# Fitting a helical minibinder to a flavin reductase

A protein surface that mixes nonpolar side chains with polar and acidic ones poses a problem of both shape and chemistry. A binder has to cover the greasy patches without crowding them, while leaving polar groups with water or another suitable partner. Here the surface was a set of helices and loops on a flavin reductase from Micromonosporaceae, and the binder was a 94-residue miniprotein.

Target sequence: MLVPRTEHVGERPSWDCRVCGRPWPCATAKVELAEQYHHFSHGLSVYLGSCMIEAIDDWAAGTGGPPADLYERFLGWADPGIA

Starting binder: SNASPKERARVERIVANSGLSAKDTIELVEEIRSLPSADEKKIERIIRNFVRKNHVTPNEILVLFHVFAELLHDGEKPRVTIKVLVAILAEMFQ

Folding the sequences together gives this model.
């Protein structure tokens, strides 16, 4: 599985982007990940699914409550079956 | 346990453009909900049987991600089911 090359990664436990501070995946992360995984889109889905698992764990440990629409946030933008 | 009419309508919408049966997908959710705990081995067996029986495609694994994220909120079950789905998807591309 490819290692993500983008510098725009989610800072744990907030899952805000380390570089731009917006909720991760940020717009730049989406572009760079889509470009890198262009020929391996299901590999991207495995990576994003793994991130979602970590975010769920961080959410369960935190006091801020869950982010809404976890699937849409992490996977929905990259899911070839929905787009 | 049993899916509400609102939840059934949601599943119908999520699976509409896939080969998955809404009825079978709802039954899968209800089966996992009926477990007393998030037992990974039992959840894995249930999901892998469903994947095999229904000839689930990689894109349909993503549809199941969506369904479970929307309908499964009980304890550790959301995390464990997503973990199982990630493993299955990765295996499809080995």
């Amino acid at each position: 599985m490819l290692v993500p090359r983008t510098e725009h990664v989610g800072e744990r436990p907030s899952w805000d982007c380390r570089v731009c501070g917006r909720p991760w995946p940020c717009a730049t992360a989406k572009v760079e990940l889509a470009e890198q995984y262009h020929h391996f889109s299901h590999g991207l889905s495995v990576y994003l699914g793994s991130c979602m698992i970590e975010a769920i764990d961080d959410w369960a440990a935190g006091t801020g409550g869950p982010p809404a629409d976890l699937y849409e946030r992490f996977l929905g933008w990259a899911d070839p079956g929905i787009a | 346990s049993n899916a509400s009419p609102k939840e059934r309508a949601r599943v119908e919408r999520i699976v509409a453009n896939s080969g998955l049966s809404a009825k079978d997908t709802i039954e899968l959710v209800e089966e996992i909900r009926s477990l007393p705990s998030a037992d990974e081995k039992k959840i894995e067996r249930i999901i892998r049987n469903f994947v095999r029986k229904n000839h689930v495609t990689p894109n349909e694994i993503l549809v199941l991600f969506h369904v479970f994220a929307e309908l499964l909120h009980d304890g550790e079950k959301p995390r464990v089911t997503i973990k199982v789905l990630v493993a299955i998807l990765a295996e499809m591309f080995q």

All structures and outcomes were computed rather than measured, with each edit judged by how a predictive model rated the resulting interface.

At the start, binder helix 4 lay against target H42, S45, Y71, L75 and P80. Binder helix 5 followed a target helix from H42 to D57, where binder R79 formed a salt bridge. Each trial altered the best design so far, and its edits were carried forward only if the variant ranked higher.

## Trial 1: L89I

Binder L89, on helix 5, rested against target S45 and V46. Changing it to isoleucine was predicted to be deleterious. The variant could not be placed reliably on the target, so its contacts offered no explanation. Isoleucine branches closer to the backbone than leucine, which may have spoiled the fit.

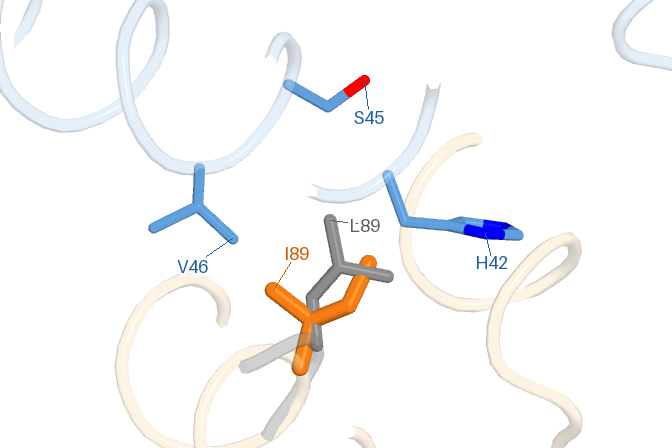
L89I beside target H42, S45 and V46, with the old side chain in gray, the new one in orange and target residues in blue. The close-ups each come from a single predicted structure, whose polar contacts are dashed; the text goes by what most predictions agree on, which may be fewer bonds.

## Trial 2: F65M

On binder helix 4, methionine replaced F65, whose ring contacted target Y71 and L75. The edit was computed to be strongly favorable and was kept. M65 only grazed target G49, M52, Y71 and L75, but binder H66 gained a hydrogen bond to target E72, and binder L72 reached target I56. A flexible chain in place of a rigid ring may have let the surrounding surfaces settle together.

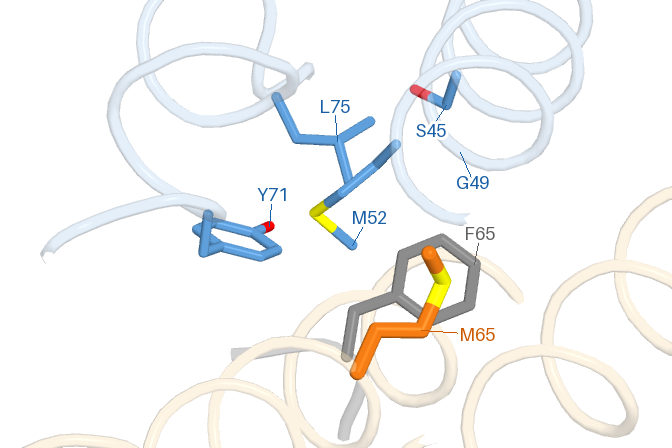
F65M among target G49, M52, Y71 and L75.

## Trial 3: G75W

Binder G75, early in helix 5, had no consistent contact with the target. Tryptophan there was predicted to be neutral and was not retained. The indole met target A60, and helix 5 gained contacts with target M52 and I53, but the hydrogen bond from binder H66 disappeared. Gains and losses may have cancelled.

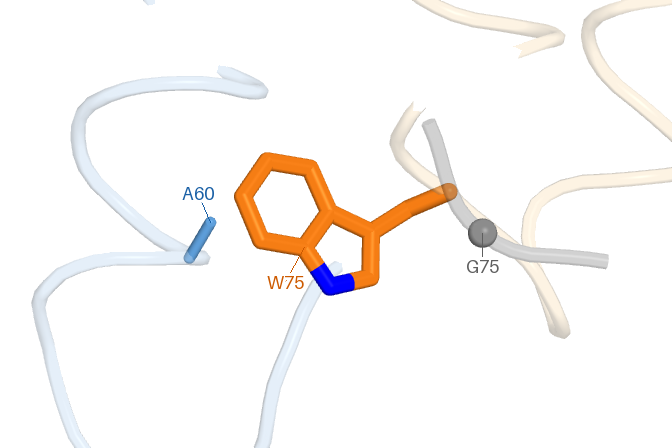
G75W with target A60.

## Trial 4: L62I and V86Y

This pair altered binder L62, which touched target S45 and P80 from helix 4, and binder V86, which faced target G49 from helix 5. It was computed to be unfavorable. I62 contacted target Y71 instead, while Y86 spread over target V46, G49, S50 and I53. Glycine lets a partner helix approach closely, so tyrosine may have been too bulky opposite it, although neither edit was tested alone.

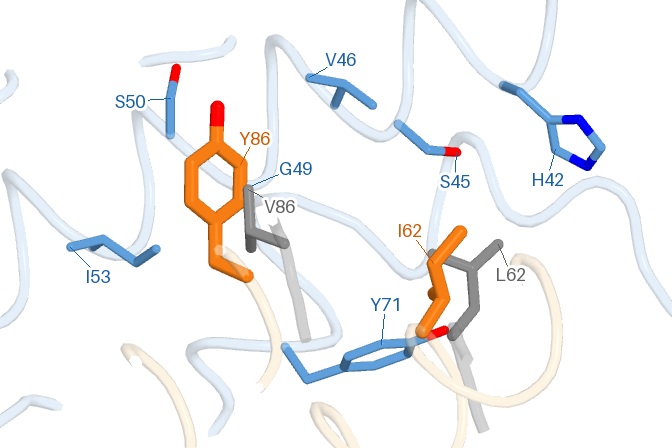
L62I and V86Y with target S45, V46, G49, S50, I53 and Y71.

## Trial 5: L62M and L89I

Both binder leucines bordered target S45, with L62 also reaching target P80 and L89 target V46. Replacing them together was predicted to be strongly deleterious. M62 lay against target S45 and L75, and I89 against target H42. L89I had already fared poorly alone and probably contributed, leaving the share of L62M unknown.

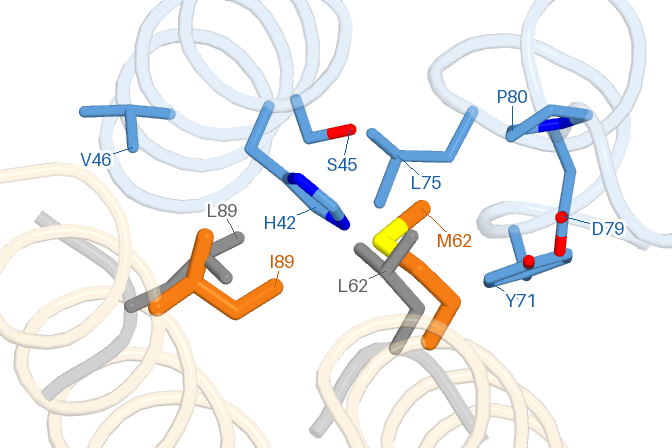
L62M and L89I near target H42, S45, V46, L75 and P80.

## Trial 6: H66L and F93Q

Binder H66, on helix 4, touched target Y71 and hydrogen-bonded to target E72, while binder F93, at the end of helix 5, met target H42. The double edit was computed to be strongly unfavorable. L66 contacted the target's Y71 and I82, and Q93 stayed by target H42, but the binder shifted and its L62 lost both partners. Removing the polar imidazole may have contributed, though the two edits could not be separated.

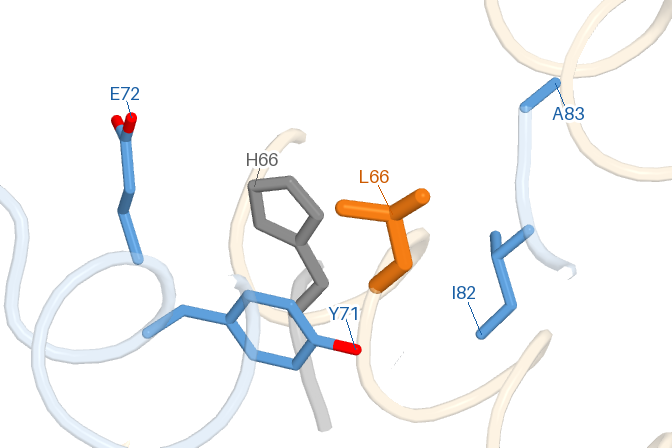
H66L with target Y71, E72, I82 and A83.

## Trial 7: G75W and P78L

Neither G75 nor P78 of binder helix 5 made a lasting target contact. Tryptophan and leucine together were predicted to be beneficial, and both were carried forward. W75 now lay across target I56, W59, A60 and the loop from G65 to P67, while L78 met target I56 and P66.

Because G75W alone had been neutral, adding P78L made the difference in this setting. Leucine offers a longer nonpolar side chain and the backbone NH that proline lacks, and either feature could have helped seat this end of the helix.

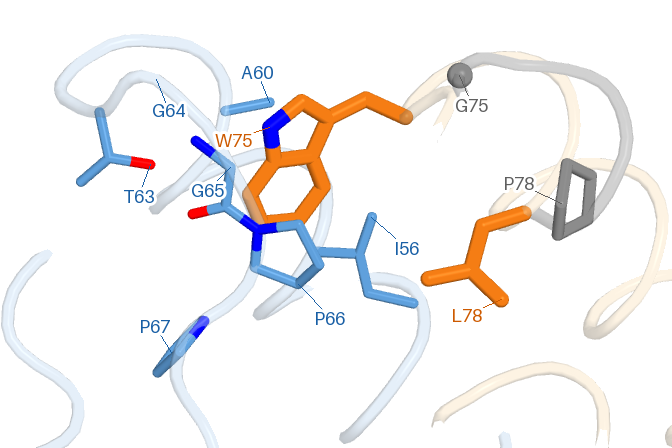
G75W and P78L beside target I56, A60 and T63 through P67.

## Trial 8: L78M and F93N

Binder L78 contacted target I56 and P66, and binder F93 still leaned on target H42. Their joint replacement was predicted to be neutral and was set aside. M78 retained only target I56, N93 remained against target H42, and binder L89 also reached that histidine. Unless the edits offset each other, position 78 tolerated another flexible nonpolar chain and position 93 needed no ring.

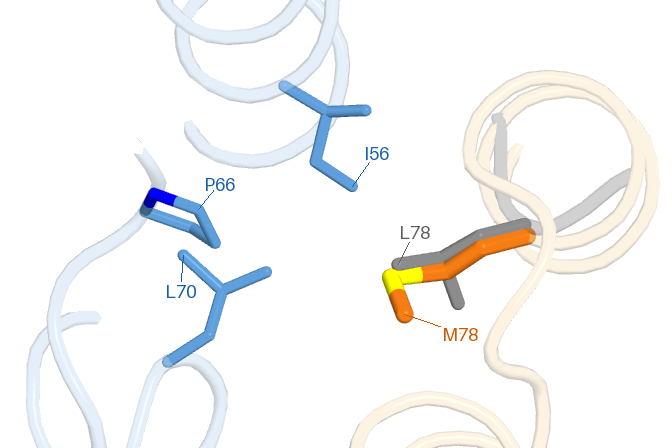
L78M with target I56, P66 and L70.

## Trial 9: H66I

In the best design so far, binder H66 lay against target Y71. Isoleucine in its place was computed to be strongly unfavorable. I66 still touched the tyrosine, but binder L78 lost target I56, and binder R79 lost its packing against target D57. Since the leucine variant had also ranked far lower, a flat, polar ring seemed better suited than an aliphatic group to this spot beside the target's acidic E72.

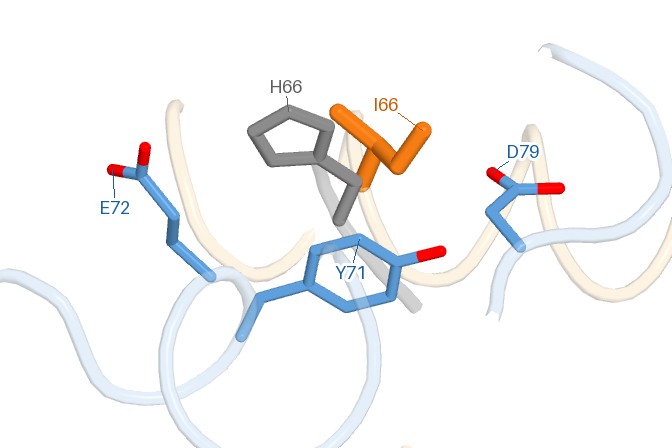
H66I near target Y71, E72 and D79.

## Trial 10: F93V

Valine replaced binder F93, whose partner was target H42. Predicted to be beneficial, the edit joined the best design so far. V93 contacted both F40 and H42 of the target, and binder L89 gained a contact with target H42. A compact nonpolar group probably nested against these rings more easily than phenylalanine had.

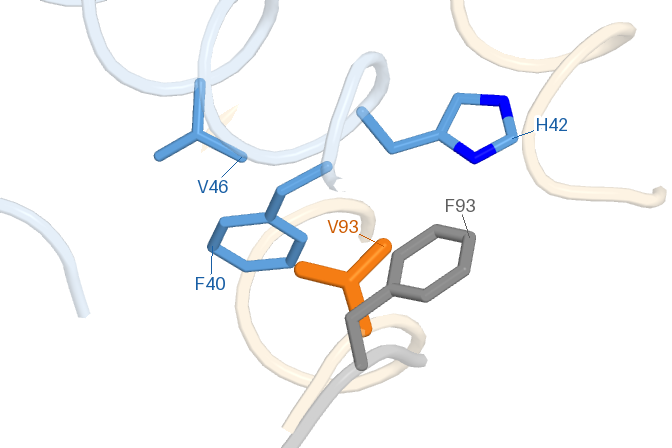
F93V beside target F40, H42 and V46.

## Trial 11: L78Y

Binder L78 bridged target I56 and P66. Exchanging it for tyrosine was computed to be unfavorable. Y78 kept only target I56, while binder W75 lost its contact with target W59 and a hydrogen bond to the backbone of target G64. The larger, stiffer side chain may have disturbed the fit against the loop.

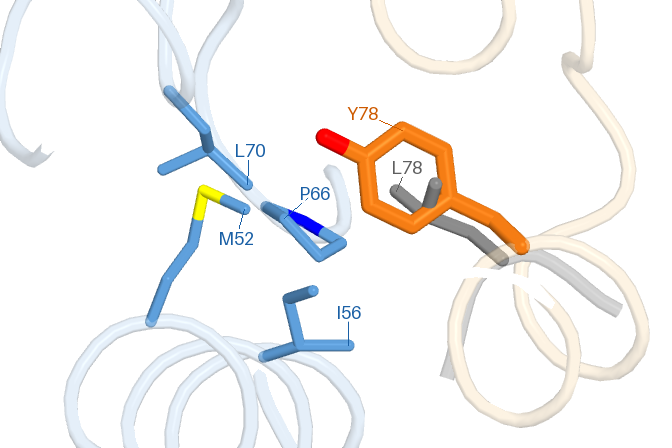
L78Y among target M52, I56, P66 and L70.

## Trial 12: L78D

The same leucine, lying against target I56 and P66, was changed to aspartate. This edit was predicted to be deleterious. D78 found no regular partner, and binder W75 lost target I56 and W59 along with its hydrogen bond. A carboxylate is costly to remove from water, and this nonpolar patch probably offered nothing in return.

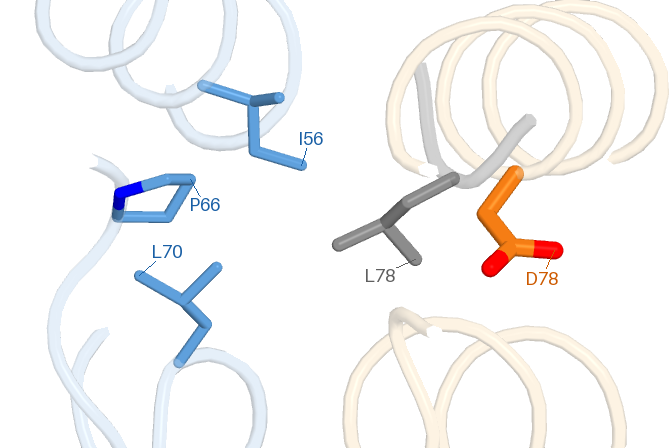
L78D with target I56, P66 and L70.

## Trial 13: W75P

Binder W75 covered target I56, W59, A60 and G65 through P67, and hydrogen-bonded to the backbone of target G64. Proline was predicted to be neutral, so tryptophan stayed. P75 only brushed target I56, A60 and P66. The indole's broad contacts apparently added little, and proline is often tolerated near the beginning of a helix.

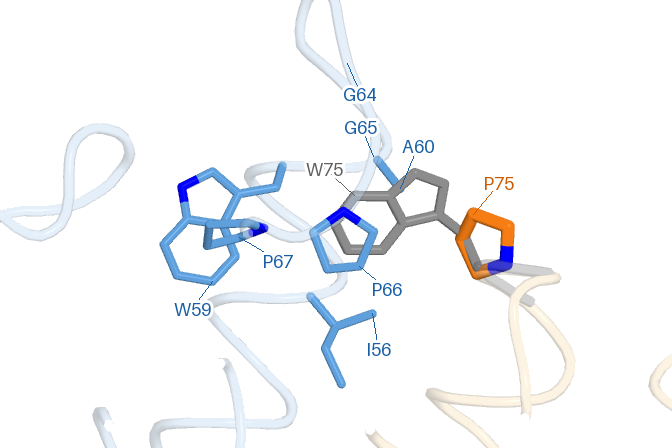
W75P beside target I56, W59, A60 and G64 through P67.

## Trial 14: M65V and I82Y

Binder M65 now touched target Y71, and binder I82, midway along helix 5, sat against target M52 and I53. Together, the replacements were computed to be strongly unfavorable. V65 kept its partner, whereas Y82 traded target I53 for I56, which binder L78 no longer reached. Tyrosine may have displaced its neighbor, but the shorter, branched valine could also have been responsible.

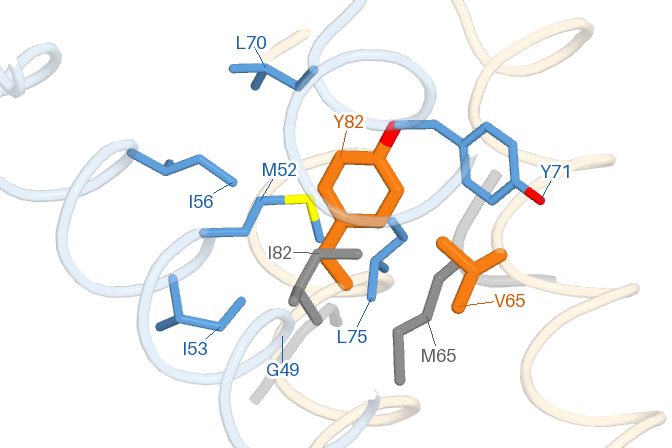
M65V and I82Y among target M52, I53, I56 and Y71.

## Trial 15: H73M and I82V

Binder H73, in the loop between helices 4 and 5, skimmed target G65 and P66, while binder I82 contacted target M52 and I53. The pair of edits was predicted to be neutral and was not adopted. M73 made only faint contact with target P66, and V82 preserved both partners. Valine probably sufficed because it keeps isoleucine's branching and nonpolar character.

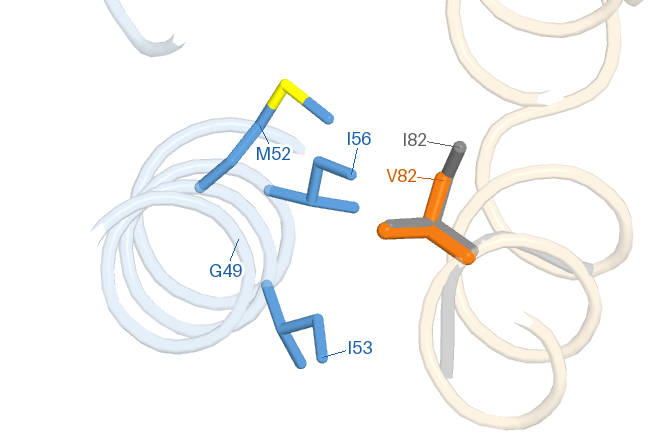
I82V with target G49, M52, I53 and I56.

## Trial 16: W75S

Serine replaced binder W75, removing the ring that spanned target I56, W59, A60 and the adjoining loop. The effect was computed to be negligible, and W75 remained. S75 made only glancing contact with target I56 and A60. As with proline, the result suggested that an extensively contacting side chain can be dispensable.

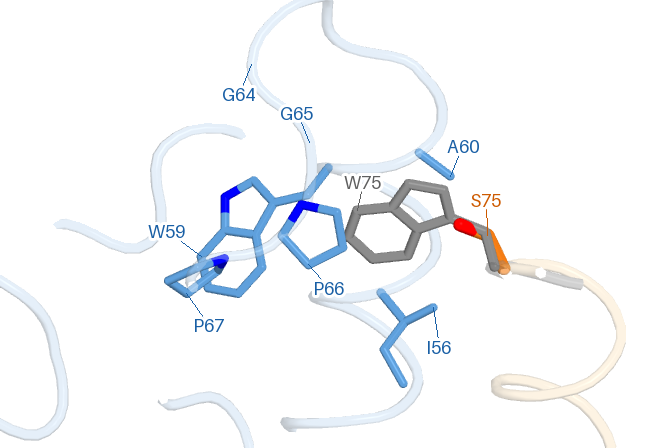
W75S near target I56, W59, A60 and G64 through P67.

## Trial 17: L62F

Binder L62 lay against target S45 and P80. Enlarging it to phenylalanine was predicted to be strongly deleterious. F62 kept those partners and added target Y71, L75 and D79, but binder M65 switched from target Y71 to L75, and binder L78 lost target P66. The ring may have made room for itself at the expense of the wider interface.

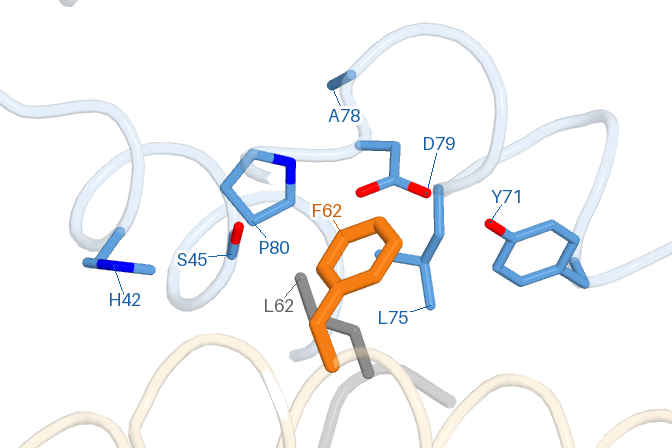
L62F among target S45, Y71, L75, D79 and P80.

## Trial 18: M65I and V86L

Binder M65 met target Y71, and binder V86 covered target G49 and I53. Changing both was computed to be unfavorable. I65 and L86 kept the same partners, so the local contacts did not explain the result, although binder W75 lost some of its own. Branching at position 65 or extra bulk at 86 might have altered the spacing of the helices.

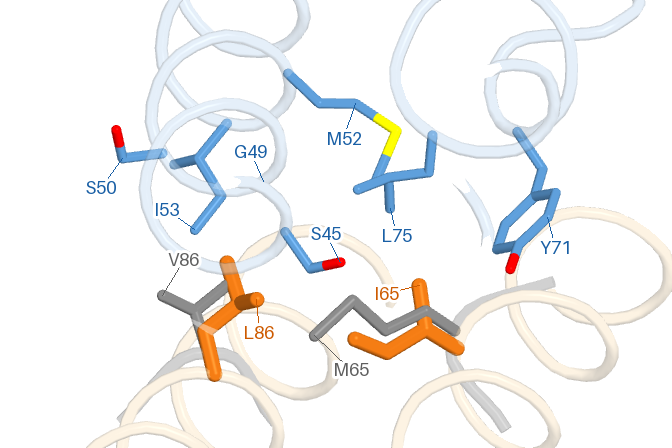
M65I and V86L with target G49, M52, I53 and Y71.

## Trial 19: L62N

Asparagine replaced binder L62 next to target S45 and P80. The edit was predicted to be neutral, and leucine was retained. N62 hydrogen-bonded to target S45, perhaps compensating for the lost nonpolar contacts. Set beside the phenylalanine result, this suggested that size and shape mattered more here than hydrophobicity.

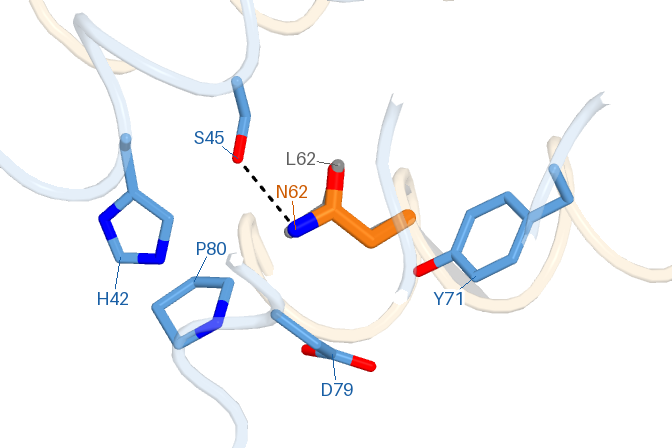
L62N beside target H42, S45, Y71, D79 and P80.

## The resulting design

The best design overall came from trial 10 and carried F65M, G75W, P78L and F93V. Its interface was modelled with confidence and computed to be far more favorable than that of the start.

Final binder: SNASPKERARVERIVANSGLSAKDTIELVEEIRSLPSADEKKIERIIRNFVRKNHVTPNEILVLMHVFAELLHDWEKLRVTIKVLVAILAEMVQ

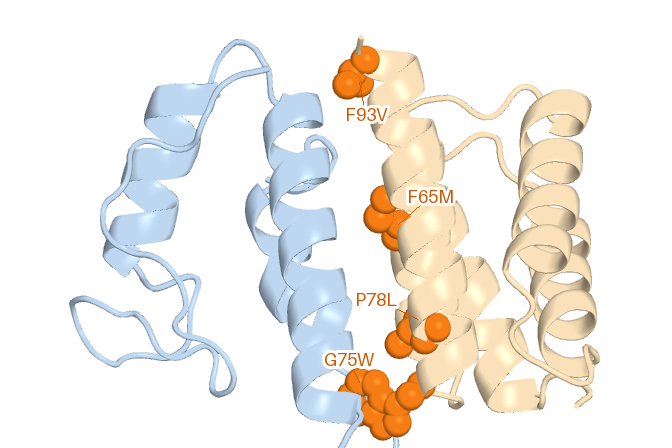
The final complex, with the target in pale blue, the binder in pale orange and side chains that differ from the start as orange spheres.

## What this target wants from a binder

The predictions favored modestly sized nonpolar side chains along binder helix 5. These were leucine at 78 against target I56 and P66, isoleucine or perhaps valine at 82 against target M52 and I53, valine at 86 opposite target G49, leucine at 89 over target S45 and V46, and valine at 93 beside target F40 and H42. Binder position 75 accepted very different residues.

On helix 4, they favored methionine over phenylalanine at 65 and histidine at 66, both against target Y71, with leucine or asparagine at 62 beside target S45. The salt bridge from binder R79 to target D57 and the hydrogen bond from binder N59 to target H42 appeared in both the starting and final models, but neither residue was varied.

The predictions argued against phenylalanine at binder position 62, isoleucine at 66 or 89, and tyrosine or aspartate at 78. Larger residues at 82 or 86 and β-branched ones at 65 also looked risky, though that evidence came only from paired edits.